# Antibody Recognition of a Helical DUF7696 Family Protein

The target is a DUF7696 family protein from Xanthomonas, possibly one domain of it.

Target sequence: MTDDATEQQRRACEARHYLRQGYTDRASVTQLLARITQQLGVASATALHQEMRRQWECRAQWQQEQTR

Starting antibody, heavy and light variable domains, with residues numbered sequentially along each chain: VH: EVQLVESGPALVKPTQTLTLTCSFSGFSLSTGDYEVSWIRQPPGKALEWLALISNLLGVDYITYSSSLKTRLTISKDTSKSQVVLTMTNMDPVDTATYYCARKDILYFSGSGGFDLWGRGTLVTVSS VL: QPVLTQPPSASGTPGQRVTISCSGSSSNIGIFDVSWYQQVPGTAPKLLIYGNNQRPSGVPDRFSGSKSATSASLAISGLQSEDEADYYCAAADISLSFSRVFGGGTKLTVL

A model of the two together, with the target as the first chain:
């Protein structure tokens, strides 16, 4: 497994964590991104959002694995 | 009213550069979290996505069609509420109706897809 | 050649249920959400389905979408004459640097 594949797995897991916590509507996503921007900067917030969007679009694949 | 309107030349000669403008109202690409894409459709043929420009938290993001990326440049002018597409080295096969379309990219539940389209503008490439 | 494959045509009579398929791959539909667009000839496309199976406000519930593995399907129940249009599926594709890809379109005729 390459360093890129390991880092991608970590980013995917982080994004899925927030989506599972219910950060999916306008109000909650706005609050999350504001907090991440304050703590880690806007580049970190946009990177997190981009991964959340990817994970949301394929959520059926990983949400089914969790709902047993 | 929220809308998008495409403008540009109706006729372009082969090898010339096409410049298209998407003028929008009712939303912002500097304070709003939206994506604007250009999509074309040759007469009687399928839709083809060309490029997008988006704003998320004040940061711009651009993506080009992998097959056309060397010919395309997309930009925005937020003071004029415009997105501009430039396509170099036009050829008769590029004859199409060119659309701009919007997608809300901030949140996930309750949004998705290109929910707002302009009327389109026909560009004919002919000598 | 479009990345997503749709039948070029479909037909039905009023009141019938019609389905339109969209075949993709593990780099697009297998990973990303599918959206569907209706295009009445001479007009711009209109969003019909997003998020695989979600309807935007104003789209009748007789339109439904589904996705399984690397394929998607649009179903139209209670077919009406105004449903005569072209239908396109769309998704992102990771192998094409996250380009958006459309299907080749399906012309639906209401007999």
């Amino acid at each position: 497994m390459t360093d890129d594949a390991t880092e991608q797995q970590r980013r995917a897991c982080e994004a899925r964590h927030y989506l599972r916590q219910g950060y999916t509507d306008r109000a909650s996503v706005t609050q999350l991104l504001a907090r991440i921007t304050q703590q880690l900067g806007v580049a970190s917030a946009t990177a997190l959002h981009q991964e959340m969007r990817r994970q949301w679009e394929c959520r059926a694949q990983w949400q089914q694995e969790q709902t047993r | 009213e929220v809308q998008l309107v495409e403008s540009g030349p109706a006729l372009v000669k082969p090898t010339q550069t096409l410049t298209l403008t998407c003028s929008f109202s009712g939303f912002s690409l500097s304070t709003g979290d939206y994506e604007v894409s250009w999509i074309r459709q040759p007469p009687g043929k399928a839709l083809e996505w060309l490029a997008l420009i988006s704003n998320l938290l004040g940061v711009d993001y651009i993506t080009y069609s992998s097959s056309l990326k060397t010919r395309l440049t997309i930009s925005k002018d937020t003071s004029k509420s415009q997105v501009v597409l430039t396509m170099t080295n036009m050829d008769p096969v590029d004859t199409a109706t060119y659309y701009c379309a919007r997608k809300d990219i901030l949140y996930f539940s309750g949004s998705g897809g290109f929910d707002l389209w302009g009327r389109g503008t026909l560009v004919t490439v002919s000598s | 050649q479009p990345v997503l494959t749709q039948p070029p045509s479909a037909s039905g009579t009023p009141g019938q249920r019609v389905t339109i398929s969209c075949s993709g791959s593990s780099s697009n539909i297998g990973i990303f959400d599918v959206s569907w667009y209706q295009q009445v000839p001479g007009t711009a496309p209109k969003l019909l389905i997003y998020g695989n199976n979600q309807r935007p406000s104003g789209v009748p519930d007789r339109f439904s979408g589904s996705k399984s593995a690397t394929s998607a399907s649009l179903a139209i129940s209670g077919l009406q004459s105004e449903d005569e249009a072209d239908y396109y599926c769309a998704a992102a594709d990771i192998s094409l640097s996250f380009s958006r890809v459309f299907g080749g379109g399906t012309k639906l005729t209401v007999l």

Every structure and every binding effect described here was computed, not measured.

## CDR-H2 beside target His49

The first step made two swaps in heavy-chain CDR-H2, p.Leu56Val and p.Tyr61Pro. Predicted binding was strongly reduced, and the parent sequence stayed as it was. Heavy-chain Leu56 had packed against target His49, while heavy-chain Tyr61 had made no lasting contact with the target. With both swaps in place, neither new residue could be positioned reliably. Valine is smaller than leucine and may have covered His49 less well, but the proline could equally have been at fault.

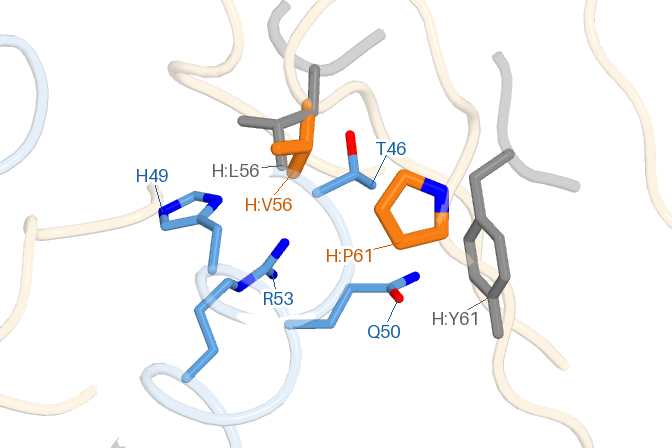
Heavy-chain p.Leu56Val and p.Tyr61Pro near target Thr46, His49, Gln50 and Arg53, with old side chains in gray, new ones in orange and target residues in blue. These views use one predicted model apiece and draw its polar contacts as dashes; the text follows the consensus of the predictions, so the two can differ.

## The CDR-H3 tip and target Thr24

The next step paired heavy-chain p.Ser109Thr, in CDR-H3, with light-chain p.Ile31Ser, in CDR-L1. It came out ahead in the prediction, so both swaps entered the parent sequence. Heavy-chain Ser109 had paired backbone to backbone with target Thr24, and its side chain had hydrogen-bonded to that residue's backbone and side chain. Thr109 kept the backbone pairing, the side-chain bond to the Thr24 backbone and the packing on target Trp56, but lost the bond to the Thr24 side chain. Light-chain residue 31 grazed target Glu57, Cys58 and Gln61 before and after. These contacts do not explain the gain.

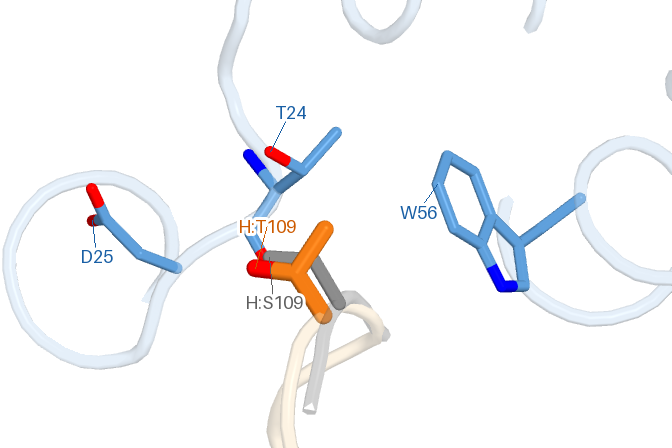
Heavy-chain p.Ser109Thr near target Thr24, Asp25 and Trp56.

Heavy-chain p.Phe108Tyr was then tried with light-chain p.Ser31Arg. The pair ranked far lower in the prediction and was dropped. Heavy-chain Phe108 had reached into the target among Leu19, Thr24, Val29, His49, Met52, Arg53 and Trp56, and its backbone had paired with that of Thr24. Neither replacement could be placed with confidence. Tyrosine keeps the ring but adds a hydroxyl, which may be unwelcome in such a largely buried, greasy setting. The arginine on the light chain remains a possible culprit too.

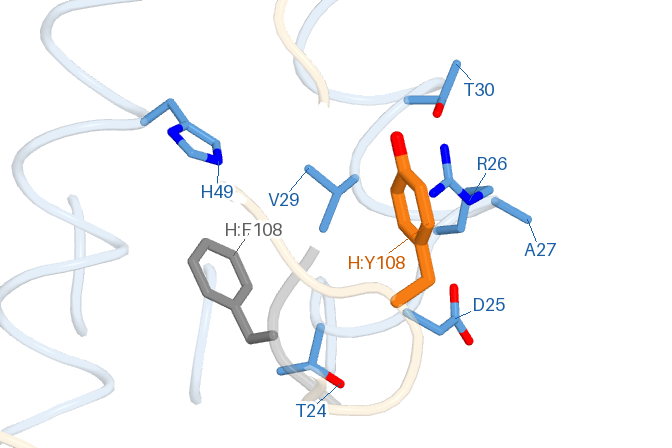
Heavy-chain p.Phe108Tyr, laid onto the earlier design's pose, near target residues including Thr24, Val29, Thr30 and His49.

Two neighboring CDR-H3 swaps followed, heavy-chain p.Tyr107Lys and p.Phe108Leu. Together they were predicted to be strongly deleterious, and the parent sequence was kept. Heavy-chain Tyr107 had packed on target Asp25 and Arg26, beside the Phe108 site. The model gave no trustworthy position for either new side chain. Leucine is greasy but lacks an aromatic ring, which may matter at 108; the step does not separate that loss from the effect of the lysine.

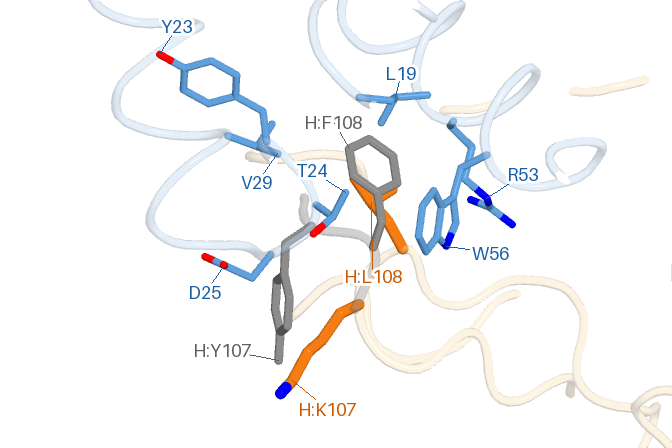
Heavy-chain p.Tyr107Lys and p.Phe108Leu near target residues including Leu19, Thr24, Asp25, Arg53 and Trp56.

The same loop next received heavy-chain p.Tyr107Asp and p.Thr109Pro. Predicted binding was essentially unchanged, so neither was carried forward. Asp107 only skimmed target Thr24, Asp25 and Arg26. Pro109 packed on target Thr24 and Trp56 but gave up both hydrogen bonds to Thr24. Heavy-chain Leu106 also lost its packing on target Val29 and its backbone bond to His49. In return, heavy-chain Asp33 formed a salt bridge with target Arg26, and the Phe108 backbone bonded to Trp56. These gains may have offset the losses.

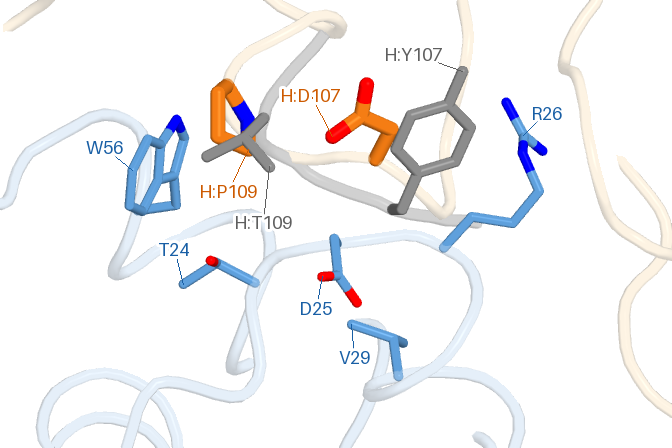
Heavy-chain p.Tyr107Asp and p.Thr109Pro near target Thr24, Asp25, Arg26, Val29 and Trp56.

## CDR-H2 and heavy-chain position 107

One step combined heavy-chain p.Val59Ile, in CDR-H2, with p.Tyr107Lys, in CDR-H3. The prediction put it far behind, and the parent sequence stood. Val59 had packed on target Thr46; Ile59 kept that contact and added Val42. Lys107, by contrast, lost Tyr107's hold on target Asp25 and Arg26. A positive lysine is a poor partner for positive Arg26, which may have contributed, although the isoleucine cannot be cleared. New salt bridges from heavy-chain Asp33 to Arg26 and light-chain Arg100 to Glu57 did not rescue the pair.

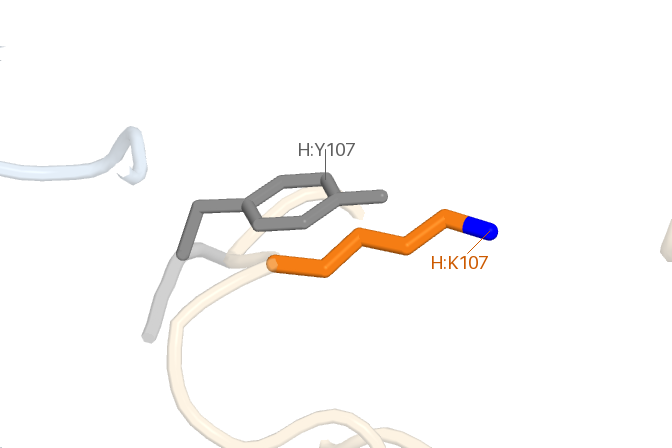
Heavy-chain p.Tyr107Lys, with the old binder laid onto the new pose and no target residue close enough to be drawn.

Heavy-chain p.Leu56Phe was then combined with p.Tyr107Lys. Predicted binding was reduced, and both swaps were set aside. In the parent sequence, Leu56 packed on target Thr46 and His49. Phe56 found more partners, packing on His49, Met52, Arg53 and Trp56, with a backbone hydrogen bond to His49, but the antibody sat differently on the target. Lys107 again had no stable contact. A larger aromatic side chain at 56 may have forced the new placement, so its added contacts were no guarantee of a better fit.

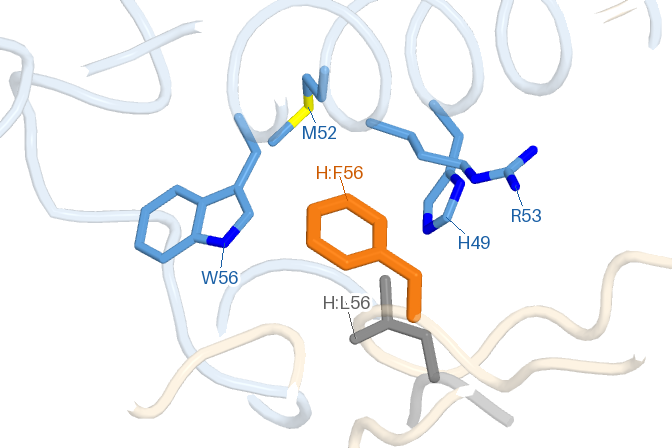
Heavy-chain p.Leu56Phe near target His49, Met52, Arg53 and Trp56, with the old binder laid onto the new pose.

## The light-chain edge

Both swaps in the following step lay in CDR-L1, light-chain p.Gly30Asp and p.Ser31Thr. They were predicted to be neutral, leaving the parent sequence in place. The backbone of residue 30 hydrogen-bonded to target Gln61 with either glycine or aspartate. Thr31 brushed the same target residues as Ser31: Glu57, Cys58 and Gln61. With these local contacts preserved, a neutral result is plausible.

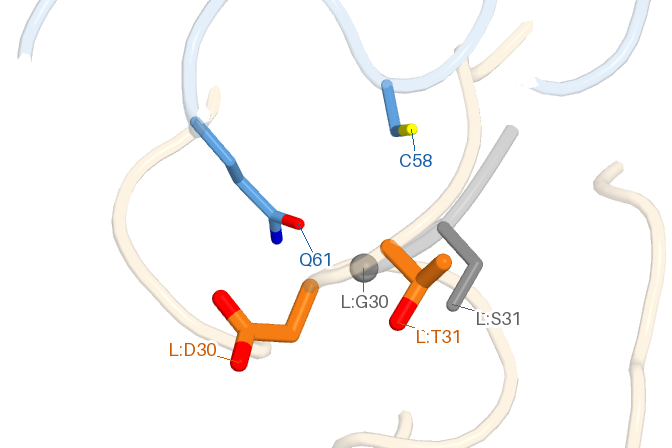
Light-chain p.Gly30Asp and p.Ser31Thr near target Cys58 and Gln61.

## Where the heavy-chain loops meet the helices

Heavy-chain p.Leu56His and p.Thr109Asp were tested together, one in CDR-H2 and one in CDR-H3. The pair came out far behind in the prediction and was not kept. Leu56 had offered a greasy surface to target Thr46 and His49, while Thr109 had bonded to Thr24 and packed on Trp56. Neither substitute settled into a dependable position. Putting a polar ring at 56 and a negative charge at 109 may have cost packing at both places, but the step cannot divide the blame.

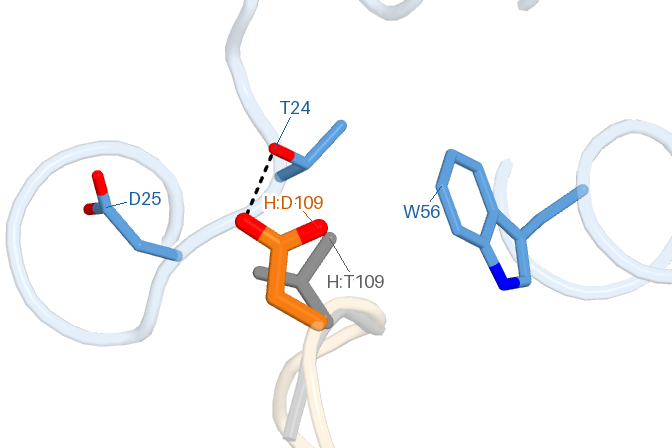
Heavy-chain p.Thr109Asp near target Thr24, Asp25 and Trp56.

The next pair was heavy-chain p.Tyr34Ile, in CDR-H1, and p.Leu106Val, in CDR-H3. Predicted binding was again much reduced, and the parent sequence was retained. Tyr34 had merely skirted target Arg26. Leu106 was more engaged, packing on Arg26 and Val29 while its backbone bonded to His49. The new residues had no reliable placement. Valine's smaller side chain may have filled the space at 106 less completely, though the isoleucine was not tested separately.

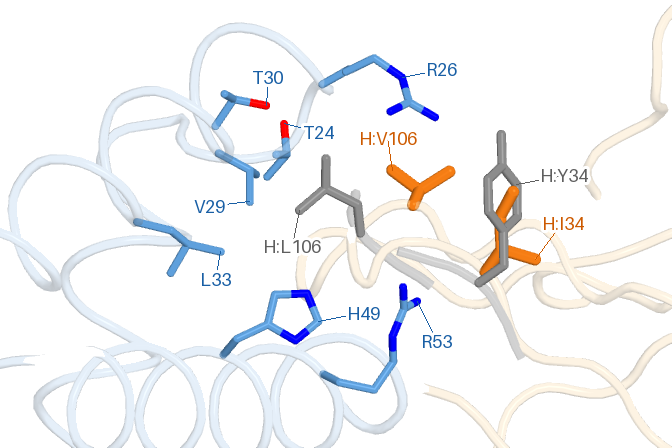
Heavy-chain p.Tyr34Ile and p.Leu106Val, laid onto the earlier design's pose, near target residues including Arg26, Val29, Leu33 and His49.

Position 34 was revisited with heavy-chain p.Tyr34Thr, alongside p.Tyr107Val. This step was predicted to be neutral, and neither swap was adopted. Thr34 lost the already slight touch on target Arg26. Val107 still packed on Asp25 and Arg26, and the Phe108 backbone gained a hydrogen bond to Trp56. The result suggests that an aromatic ring at 107 is not essential.

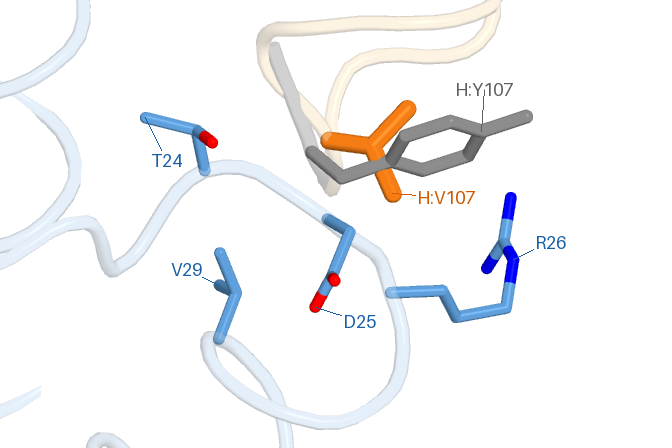
Heavy-chain p.Tyr107Val near target Thr24, Asp25, Arg26 and Val29.

Heavy-chain p.Leu57His, in CDR-H2, was joined by light-chain p.Ser31Ile. The combination ranked far lower in the prediction, so the parent sequence remained. Leu57 had packed on target Leu33, Ala45 and Thr46; His57 held only Leu33. On the light chain, Ile31 now packed on Gln61. The whole antibody shifted, and heavy-chain Asp104 lost its salt bridge with Arg26. Histidine's polarity may suit the greasy Leu33 and Ala45 poorly, but Ile31 could also have contributed.

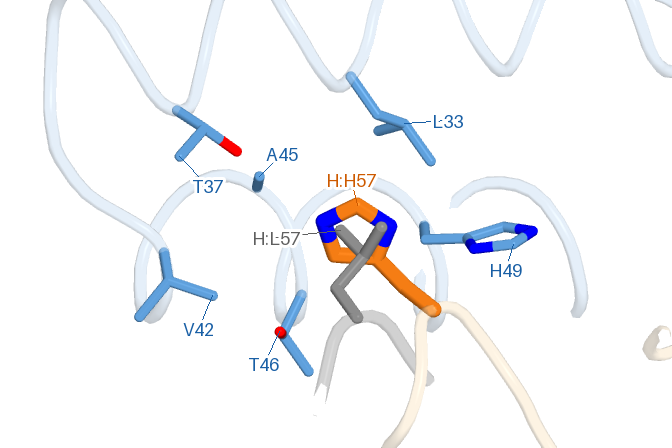
Heavy-chain p.Leu57His near target residues including Leu33, Val42, Ala45 and Thr46.

A further step made heavy-chain p.Asp33Gly, in CDR-H1, and p.Tyr107Thr, in CDR-H3. Predicted binding was improved, and both swaps joined the parent sequence. Asp33 had lacked a steady contact, whereas Gly33 lightly touched target Arg26. Thr107 touched Thr24 and Arg26 more loosely than Tyr107 had held Asp25 and Arg26. Elsewhere, the heavy-chain Gly32 backbone bonded to Arg26, Lys103 formed a salt bridge with Glu57, and Ile105 packed on His49. Leu106 lost its contacts with Val29 and His49. The added charge pair may have helped, but neither swap can claim the gain alone.

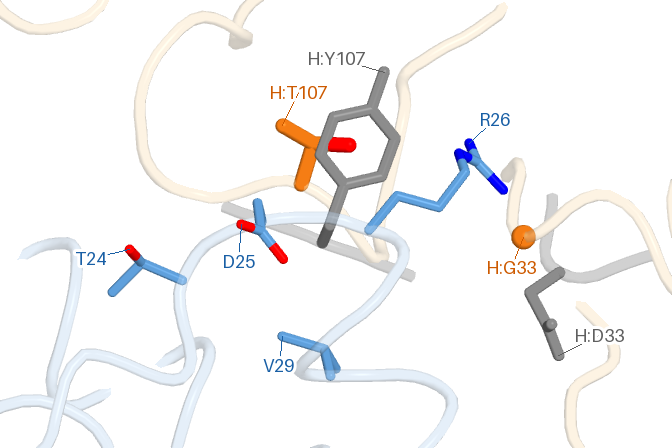
Heavy-chain p.Asp33Gly and p.Tyr107Thr near target Thr24, Asp25, Arg26 and Val29.

## Both chains across the target surface

Heavy-chain p.Val59Leu was tried with light-chain p.Asp33Phe. The pair was predicted to be strongly deleterious and went no further. Leu59 exchanged Val59's contact with target Thr46 for one with Val42. Light-chain Asp33 had made a salt bridge with Arg59 and a backbone hydrogen bond to Glu57. Phe33 packed on Trp56 and Glu57 but lost both bonds. Losing a negative partner for positive Arg59 is a likely part of the cost, though Leu59 may share it.

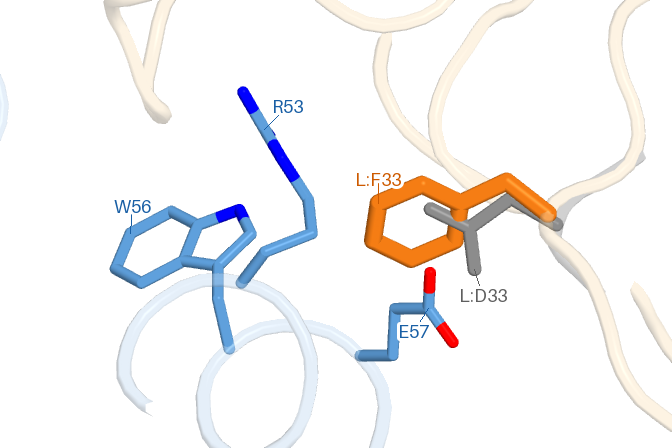
Light-chain p.Asp33Phe near target Arg53, Trp56 and Glu57, with the old binder laid onto the new pose.

Two CDR-H3 positions changed next, through heavy-chain p.Ile105Ser and p.Phe108Ile. The prediction placed this step far below the parent sequence, which was kept. Ser105 retained the backbone bond to target His49 but lost Ile105's packing on His49 and Arg53. Ile108 kept its backbone pairing with Thr24 and still touched Met52, Arg53 and Trp56, yet no longer reached Leu19 or Val29. Less greasy contact at both positions plausibly weakened the predicted fit.

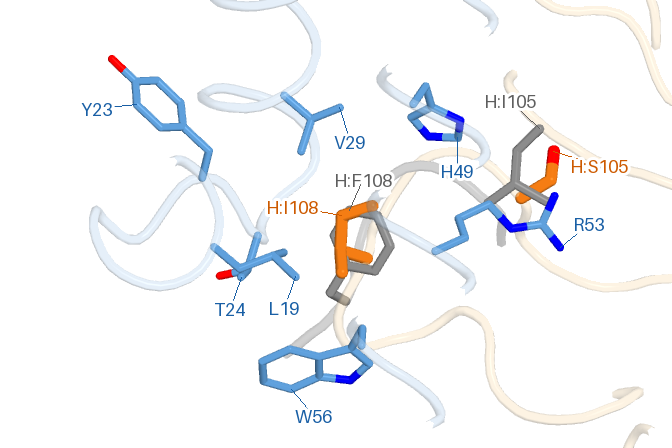
Heavy-chain p.Ile105Ser and p.Phe108Ile near target residues including Leu19, Thr24, Val29, His49 and Trp56.

Heavy-chain p.Gly32Asn, in CDR-H1, was paired with light-chain p.Phe32Tyr, in CDR-L1. The step was predicted to be beneficial, and both swaps were carried into the parent sequence. Asn32 kept the backbone hydrogen bond to target Arg26, and light-chain Tyr32 still packed on Glu57. Around them, heavy-chain Tyr34 packed on Arg26 and Leu57 regained Leu33, while a salt bridge between heavy-chain Glu35 and Arg53 disappeared. The direct contacts hardly changed and do not account for the gain.

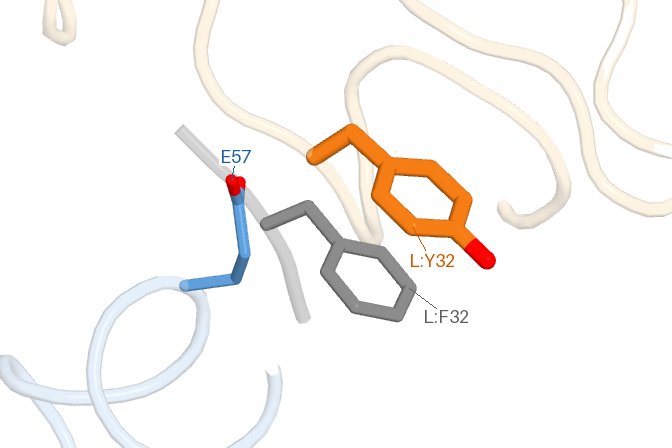
Light-chain p.Phe32Tyr near target Glu57.

## The assembled interface

That last parent sequence was the best overall, with predicted binding far better than the starting antibody's. It carried heavy-chain p.Gly32Asn, p.Asp33Gly, p.Tyr107Thr and p.Ser109Thr, and light-chain p.Ile31Ser and p.Phe32Tyr.

Final antibody: VH: EVQLVESGPALVKPTQTLTLTCSFSGFSLSTNGYEVSWIRQPPGKALEWLALISNLLGVDYITYSSSLKTRLTISKDTSKSQVVLTMTNMDPVDTATYYCARKDILTFTGSGGFDLWGRGTLVTVSS VL: QPVLTQPPSASGTPGQRVTISCSGSSSNIGSYDVSWYQQVPGTAPKLLIYGNNQRPSGVPDRFSGSKSATSASLAISGLQSEDEADYYCAAADISLSFSRVFGGGTKLTVL

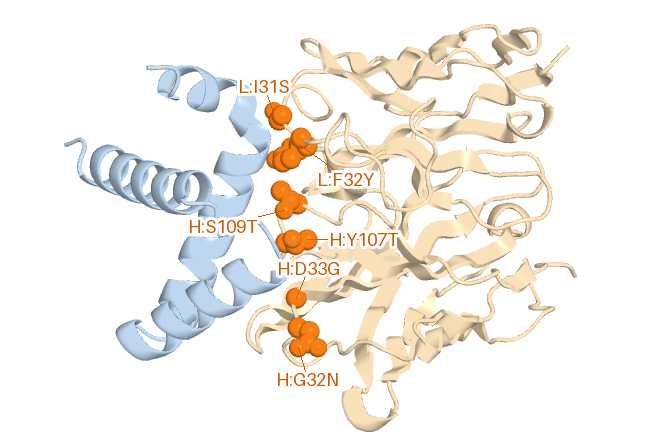
The whole final complex, with the target in pale blue, the antibody in pale orange and the side chains that differ from the start as orange spheres.

## What this target wants from a binder

The predictions favor a CDR-H3 centered on heavy-chain Phe108, set among target Leu19, Val29, Met52 and Trp56. Tyrosine, leucine and isoleucine all fared badly there, though each came with another swap. Greasy side chains also look preferable at heavy-chain 105 and 106, and leucine at 56 and 57; the alternatives tried ranked lower, again only in pairs.

At heavy-chain 109, a small side chain that can hydrogen-bond to Thr24 is favored. Threonine was in a winning pair, proline in a neutral one and aspartate in a losing one. Position 107 is more forgiving: threonine, valine and aspartate all appeared in steps that held or gained ground. Lysine appeared only in losing steps and is best avoided near target Arg26.

On the light chain, the predictions favor keeping Asp33 to pair with target Arg59, an aromatic residue at 32 beside Glu57, and a small polar residue at 31. Arginine and isoleucine at 31 each sat in losing pairs, so the case against them is only suggestive. In CDR-H1, Asn32 and Gly33 suit the final design, where their backbones bond to Arg26, but their separate contributions remain unknown.